# A minibinder against a DOT1 domain-containing protein from Sulfolobaceae

The starting design is a 73-residue minibinder with three helices, set against a DOT1 domain-containing protein from Sulfolobaceae. All complexes here are computer models, and every binding outcome is a prediction drawn from them.

Target sequence: MLVPFVPTPDEVAIEMLKCANAKKDDIVLDLGAGNARPLIIAKKQFNVKLAIGVEIDKRLCKEAYEDKSIEIICGDMLTMAPILLPKADILLSYLSTRTNELLEPYILNYGKKGLRVISHDFRYDHLTLYDTKRVKAMGILGETEHIIYCYKL

Starting design: QYTEEEKEKILEELIKLMAKRQVEELFADEDDDDEDVEERKKRTYEELVSRFRELFKALPILDQIDELKKALQ

Modelled complex:
Amino acid sequence: MLVPFVPTPDEVAIEMLKCANAKKDDIVLDLGAGNARPLIIAKKQFNVKLAIGVEIDKRLCKEAYEDKSIEIICGDMLTMAPILLPKADILLSYLSTRTNELLEPYILNYGKKGLRVISHDFRYDHLTLYDTKRVKAMGILGETEHIIYCYKL
Amino acid sequence: QYTEEEKEKILEELIKLMAKRQVEELFADEDDDDEDVEERKKRTYEELVSRFRELFKALPILDQIDELKKALQ
Repeated sequence: MLVPFVPTPDEVAIEMLKCANAKKDDIVLDLGAGNARPLIIAKKQFNVKLAIGVEIDKRLCKEAYEDKSIEIICGDMLTMAPILLPKADILLSYLSTRTNELLEPYILNYGKKGLRVISHDFRYDHLTLYDTKRVKAMGILGETEHIIYCYKL
Repeated sequence: QYTEEEKEKILEELIKLMAKRQVEELFADEDDDDEDVEERKKRTYEELVSRFRELFKALPILDQIDELKKALQ
């Protein structure tokens, strides 16, 4: 089942990266990147070492590929997770309850110790939470409150 | 068990497969009758191979050979 695309507002993406304490040496991964706006912010505003997105939707992947500052793989997140998670310092996530349930075993099995997993609005069940942030941002239907869950392995 | 040379060949196969699949996705909506499309596909493919090679130099994955083989399937 595909997750409907709803973009993460820039303000929320910035707070996610702040919660992760994103730095110039970090490798940042987004396993459902959408148009990859949070990754672009990670690279251009936080100067992270490497920003890598995986997106299965052809139109979203094409849009994300247009910004050459980041690395975009058009493909399946579960196929790529075993390859990419062991190398990531930060995982950004804006998915769904169902998709998080599918992804969490991969995070637990392949994520390296110290991986910061930062999720927009949707919880993980078995990761260790170290912070929660609430951010108001303008969306399609007006200003809404967004929740950021900050986990560390 | 694979030698380091064999692992590098498997990685190169993954890179080329990823690039080929990504070109297909990036150009899915393009008109095959447009003569520029084939040239742009070739350029994009070569760009993707180069970018994926640099990605996996920066993100060494040769120690994950079993995962690489699964991704090729």

Binder helix 1 lies against the target's I72–C74 strand and the helical residues K58, K62 and Y65. Helix 2 runs from target Y65 and K68, past E71, to a hydrophobic patch formed by I27, L50 and I52. The following loop and helix 3 meet the target helix bearing P82, I83, P86 and K87.

Each mutant is made from the running best, initially the starting design, and compared with it. All mutations are in the binder.

## Helix 2 along the target's Y65–E71 stretch

R51W replaces an arginine that hydrogen-bonds to the backbone of target K68 and I70, rests against K68 and forms a salt bridge with E71. For binding to the target, the mutation is predicted to be harmful. The mutant cannot be placed reliably, so its contacts are unknown. Tryptophan lacks arginine's charge and spread of hydrogen-bond donors, which this polar site probably needs.

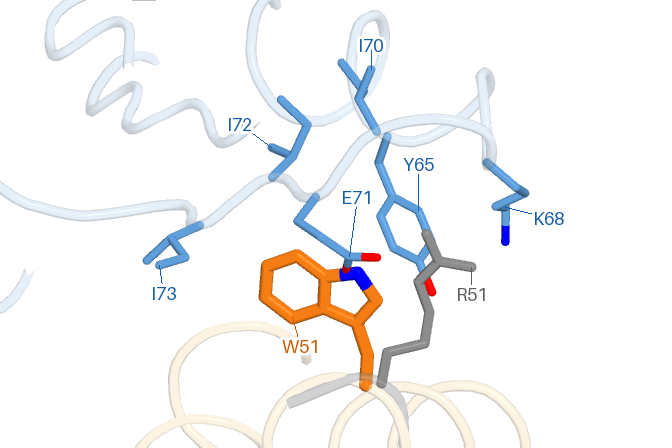
R51W overlaid on the earlier design's pose near target K68, I70 and E71, with the old side chain gray, the new one orange and target residues blue. In every panel, a dashed line is a polar contact in that particular model; the text counts only contacts that most of the models share.

The next mutant combines E47F, L48M and E67P. Binder E47 hydrogen-bonds to target Y65 and pairs with K68, L48 leans on Y65, and E67 in helix 3 touches P82 and Y110. The flag on this set is a possible loss of predicted affinity. F47 meets Y65 and K68 without the polar bonds, M48 stays on Y65, and P67 keeps only P82. Binder Q22 and L26 also lose some of their contacts. The missing polar bonds or a proline in a helix could be responsible, but the effects cannot be separated here.

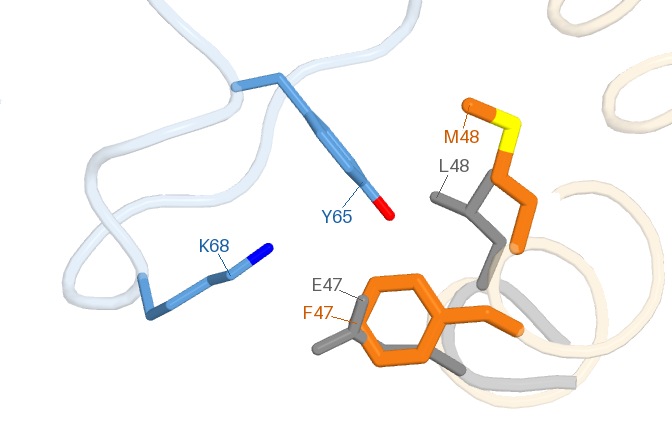
E47F and L48M beside target Y65 and K68.

## Around target K87 and the flanking helices

L59Y enlarges a leucine at the end of helix 2 that contacts target I27 and K87. The model expects binding to fall. Y59 additionally reaches L50, I52 and L84 and hydrogen-bonds to the backbone of L84, K87 and A88, while binder Q64 loses its bond to the I83 backbone. The added contacts do not explain the result, though the ring may crowd the site.

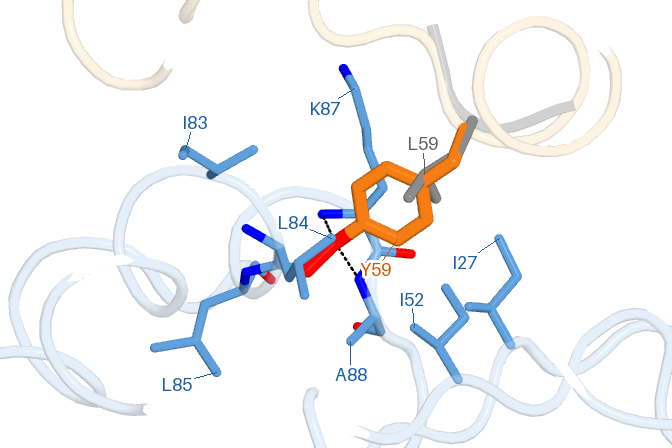
L59Y among target I27, I52, L84, K87 and A88.

D63Y changes a loop aspartate that forms a salt bridge with target K87. The mutant is predicted to be a poorer binder than the running best. Y63 finds no lasting partner on the target, so the likely cost is the lost charge pair.

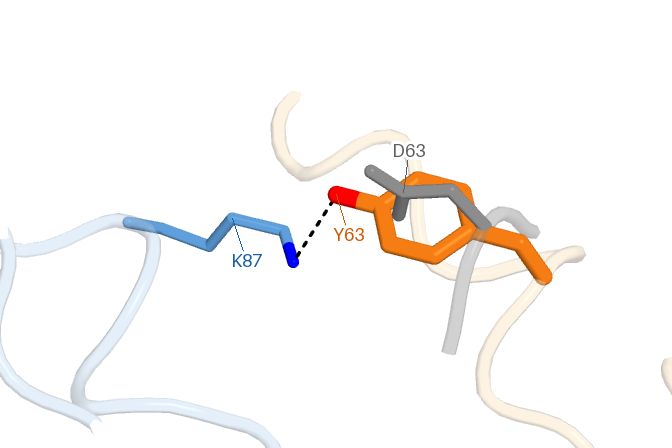
D63Y next to target K87.

T44I, E47V and E67F come together. Binder T44 only grazes target Y65, E47 bonds to Y65 and K68, and E67 touches P82 and Y110. Relative to the running best, the set is predicted to be strongly detrimental to binding. No dependable model of the complex emerges. Replacing polar residues with hydrophobic ones may suit these sites poorly, but no single mutation can be blamed.

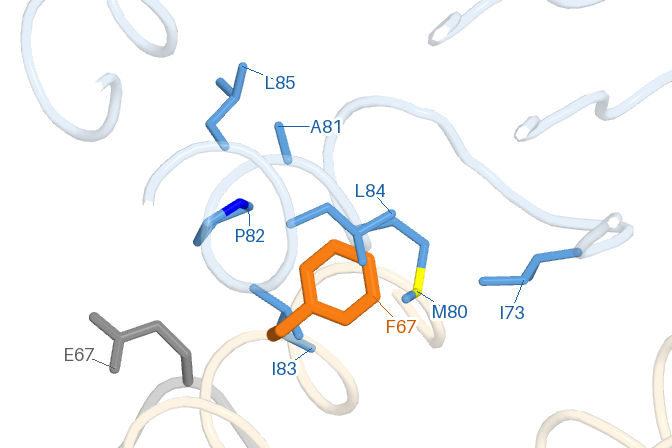
E67F overlaid on the earlier design's pose near target M80, P82 and I83.

L59F puts a ring with no hydroxyl in place of the leucine against target I27 and K87. In the prediction, this harms binding. F59 keeps those contacts and adds L50, I52 and L84, much as tyrosine does. Since both rings fare worse, their shared bulk or rigidity is a likelier cause than tyrosine's hydroxyl.

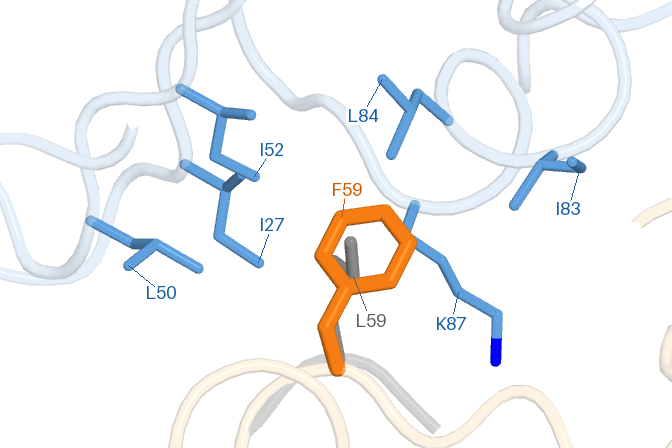
L59F among target I27, L50, I52, L84 and K87.

Another mutant carries Q22M, D63E and L72F. Binder Q22 hydrogen-bonds to the backbone of target I72 and C74 and lies against I73 and C74. D63 pairs with K87, and binder L72 has no persistent target contact. The set is flagged as probably making no difference to predicted affinity. M22 trades the hydrogen bonds for nonpolar contact with Y65, I72 and C74, E63 keeps the salt bridge, and F72 stays off the target. Each may be tolerated, or their effects may cancel. None of the mutations so far is carried forward.

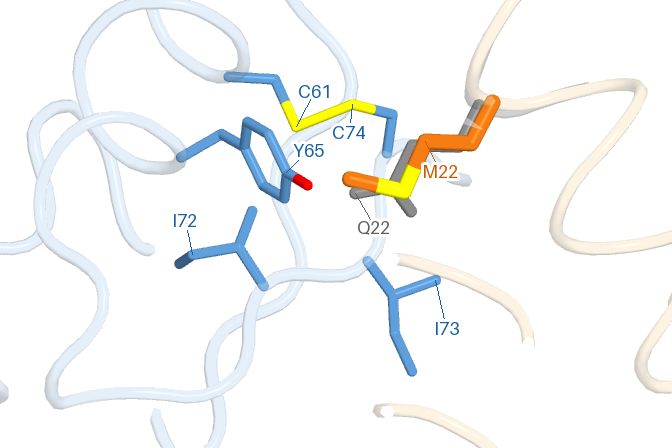
Q22M beside target Y65, I72, I73 and C74.

P60N changes the loop proline just after helix 2, whose backbone hydrogen-bonds to target K87. Here the model expects binding to rise. N60 keeps that bond and neighboring L59 gains a backbone bond to K87, although Q64 loses its bond to I83. Removing proline's constraint may let the loop settle more closely around K87. This mutant becomes the running best.

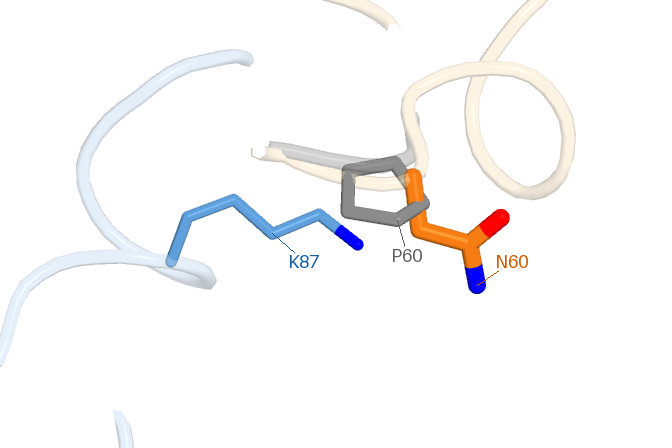
P60N next to target K87.

## Helix 2 at target Y65

L48M, now on its own, replaces the leucine resting on target Y65. The model rates it a likely poorer binder than the running best. M48 still touches Y65, but binder E47 loses its hydrogen bond to that tyrosine and E25 loses contact with C74. Leucine's compact, branched shape may seat this region better than flexible methionine does.

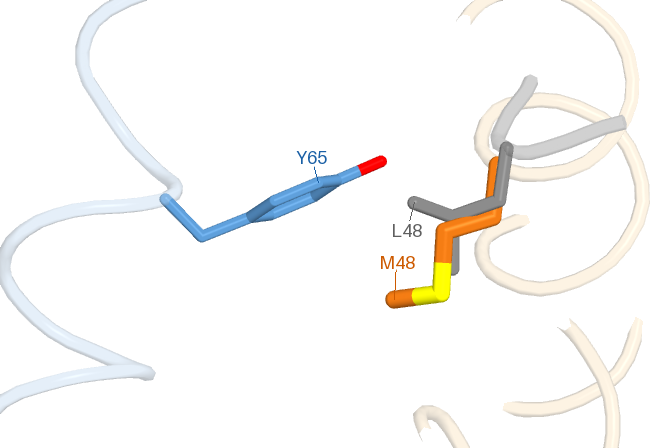
L48M against target Y65.

E47D shortens the glutamate that bonds to target Y65 and K68. It is predicted to be neutral for binding relative to the running best. D47 keeps both the hydrogen bond and the salt bridge, and binder T44 moves into contact with Y65. The carboxylate seems to matter more than its reach. Neither L48M nor E47D is kept.

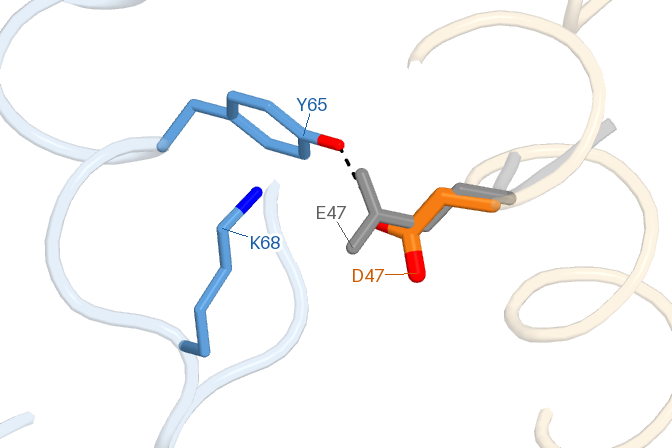
E47D beside target Y65 and K68.

## The loop leading into helix 3

Q64K replaces a glutamine that, in the running best, hydrogen-bonds to the backbone of target P82 and lies against P86. For binding to the target, it is predicted to be strongly beneficial. K64 keeps the P86 contact and gives up the hydrogen bond, with no new partner, so the contacts do not account for the gain. The mutant, carrying P60N and Q64K, becomes the running best.

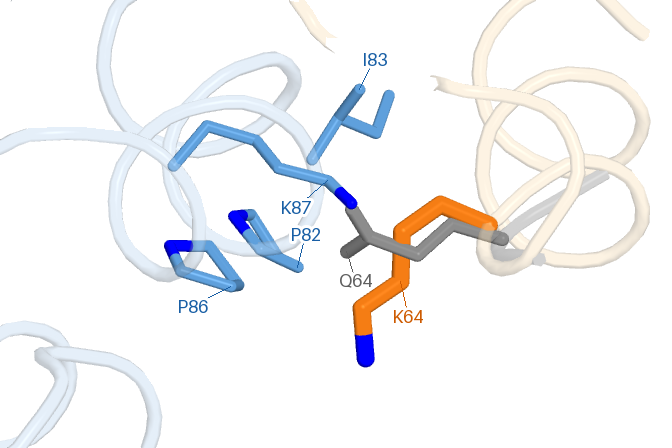
Q64K near target P82, I83, P86 and K87.

D63Q swaps the aspartate paired with target K87 for a neutral amide. The flag is a possible large loss of predicted affinity. Q63 makes no stable target contact. In addition, binder L59 lets go of I27, N60 loses its backbone bond to K87, and K64 leaves P86. The salt bridge appears to hold the surrounding loop in place, a reading that also fits the loss with tyrosine and the apparent tolerance of glutamate.

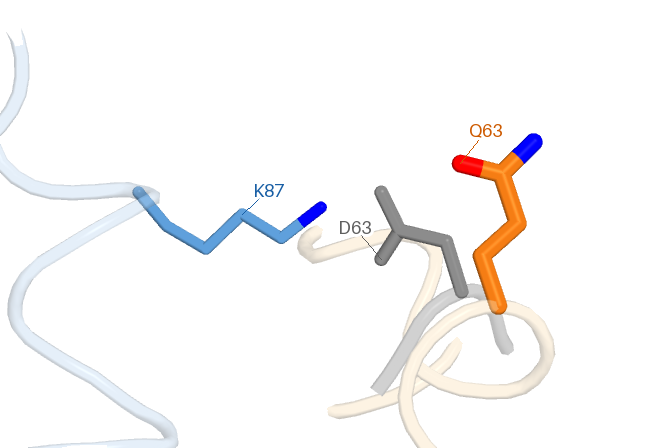
D63Q next to target K87.

## Helices 1 and 2 around target K58, Y65 and C74

E25T, E39K and L48T form the next mutant. Binder E25 touches target K58 and C74 and forms a salt bridge with K58, E39 has no regular target contact, and L48 rests on Y65. The model expects binding to fall. T25 keeps both contacts without the salt bridge, and K39 stays off the target. T48 hydrogen-bonds to Y65 instead of lying against it, while binder E47 loses its own bond to Y65 and Q22 leaves I73. The disturbance at Y65 recalls L48M, which makes L48T a suspect, though it is not isolated.

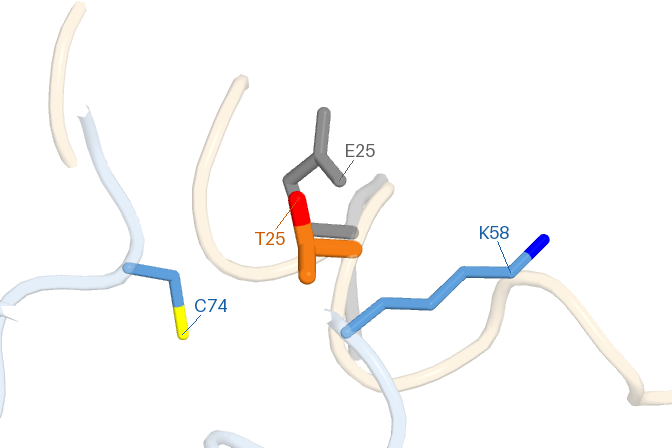
E25T beside target K58 and C74.

E25L alone puts a hydrophobic side chain in place of the glutamate on target K58 and C74. It is predicted to give a poorer binder than the running best. L25 touches only C74, and binder D29 takes up a salt bridge with K58. That substitute pairing apparently does not make up for position 25 losing direct contact with the lysine.

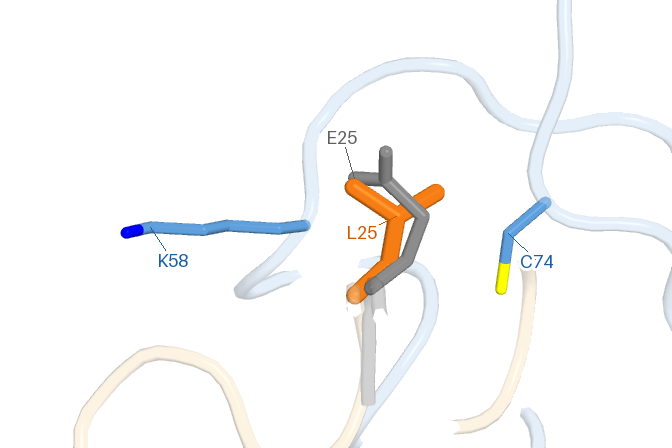
E25L beside target K58 and C74.

Q22N, E25R and D63S alter the glutamine bonded to target I72 and C74, the glutamate on K58 and C74, and the aspartate paired with K87. Relative to the running best, they are expected to be strongly detrimental to binding. The shorter N22 holds only C74. R25 keeps C74 but leaves K58, bonding to the backbone of I56, and S63 only brushes K87. Binder L26 and A28 gain contacts with C61 and K58, respectively. Losing the acid at 63 could explain much of this, given D63Q, but the other mutations may contribute.

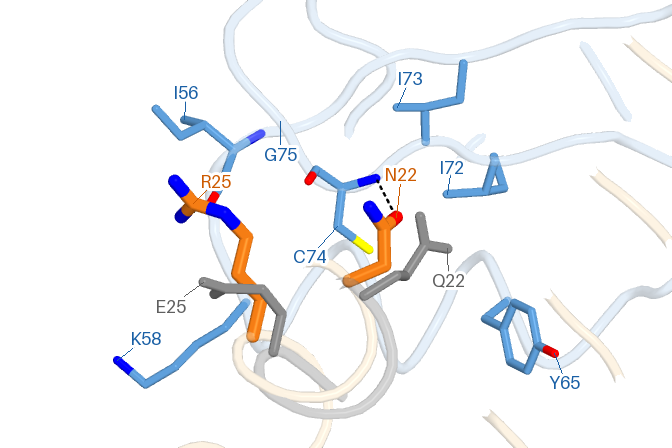
Q22N and E25R near target I56, K58, I72, I73 and C74.

E12D, E25T and E54K are made together. Binder E12 and E54 have no sustained target contact, while E25 touches K58 and C74 and pairs with K58. The set is predicted to benefit binding. T25 again keeps both contacts without the salt bridge, and D12 and K54 remain off the target. The contacts do not explain the gain, and E25T also appears in a mutant that fares worse, so it cannot take the credit alone. All three mutations enter the running best.

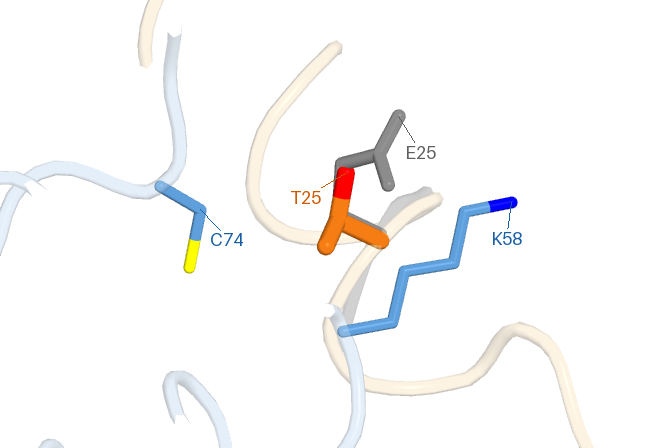
E25T with target K58 and C74.

L48F places an aromatic ring where leucine rests on target Y65. It is flagged for a possible loss of predicted affinity. F48 still contacts Y65, so the contacts offer no clear cause. Together with the methionine and threonine mutants, it suggests that this spot suits leucine's particular size and shape. L48 is retained.

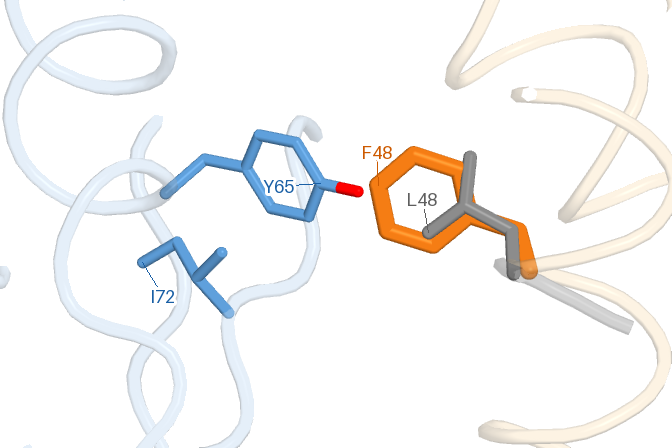
L48F near target Y65 and I72.

## The resulting interface

The best design overall carries E12D, E25T, E54K, P60N and Q64K. It is predicted to bind far better than the starting design, and its interface is modeled with confidence.

Final design: QYTEEEKEKILDELIKLMAKRQVETLFADEDDDDEDVEERKKRTYEELVSRFRKLFKALNILDKIDELKKALQ

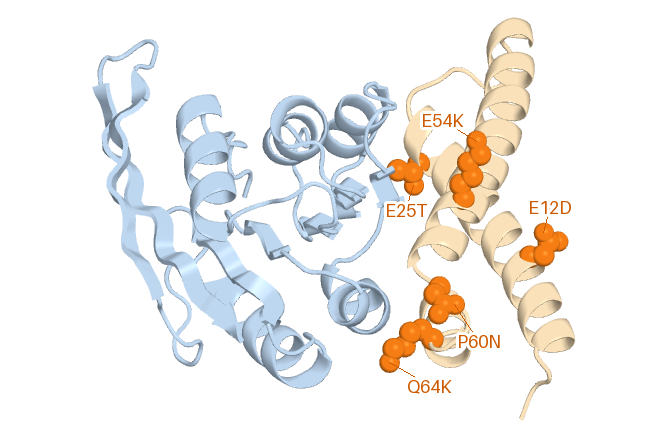
The whole final complex, with the target pale blue, the binder pale orange and the side chains that differ from the start as orange spheres.

## What this target wants from a binder

Around target K87, the predictions favor an acidic side chain at binder position 63, asparagine over proline at 60, and lysine over glutamine at 64. The clearest thing to avoid is removing the negative charge at 63.

Along helix 2, they favor arginine at 51 for the target's backbone and E71, and an acid of either length at 47 beside Y65. Leucine is preferred at 48, against Y65, and at 59, against I27, L50 and I52. Aromatic replacements at 48, 51 and 59 all lower predicted binding, even where they add contacts.

On helix 1, the favored designs keep Q22 bonded to the I72–C74 backbone, though methionine may be tolerated. They also have a residue at 25, threonine or glutamate, that touches both K58 and C74, which leucine and arginine do not. Binder M18, L26, L55, I61 and L68 supply further hydrophobic contact, and E30 pairs with target K62, but these positions are untested.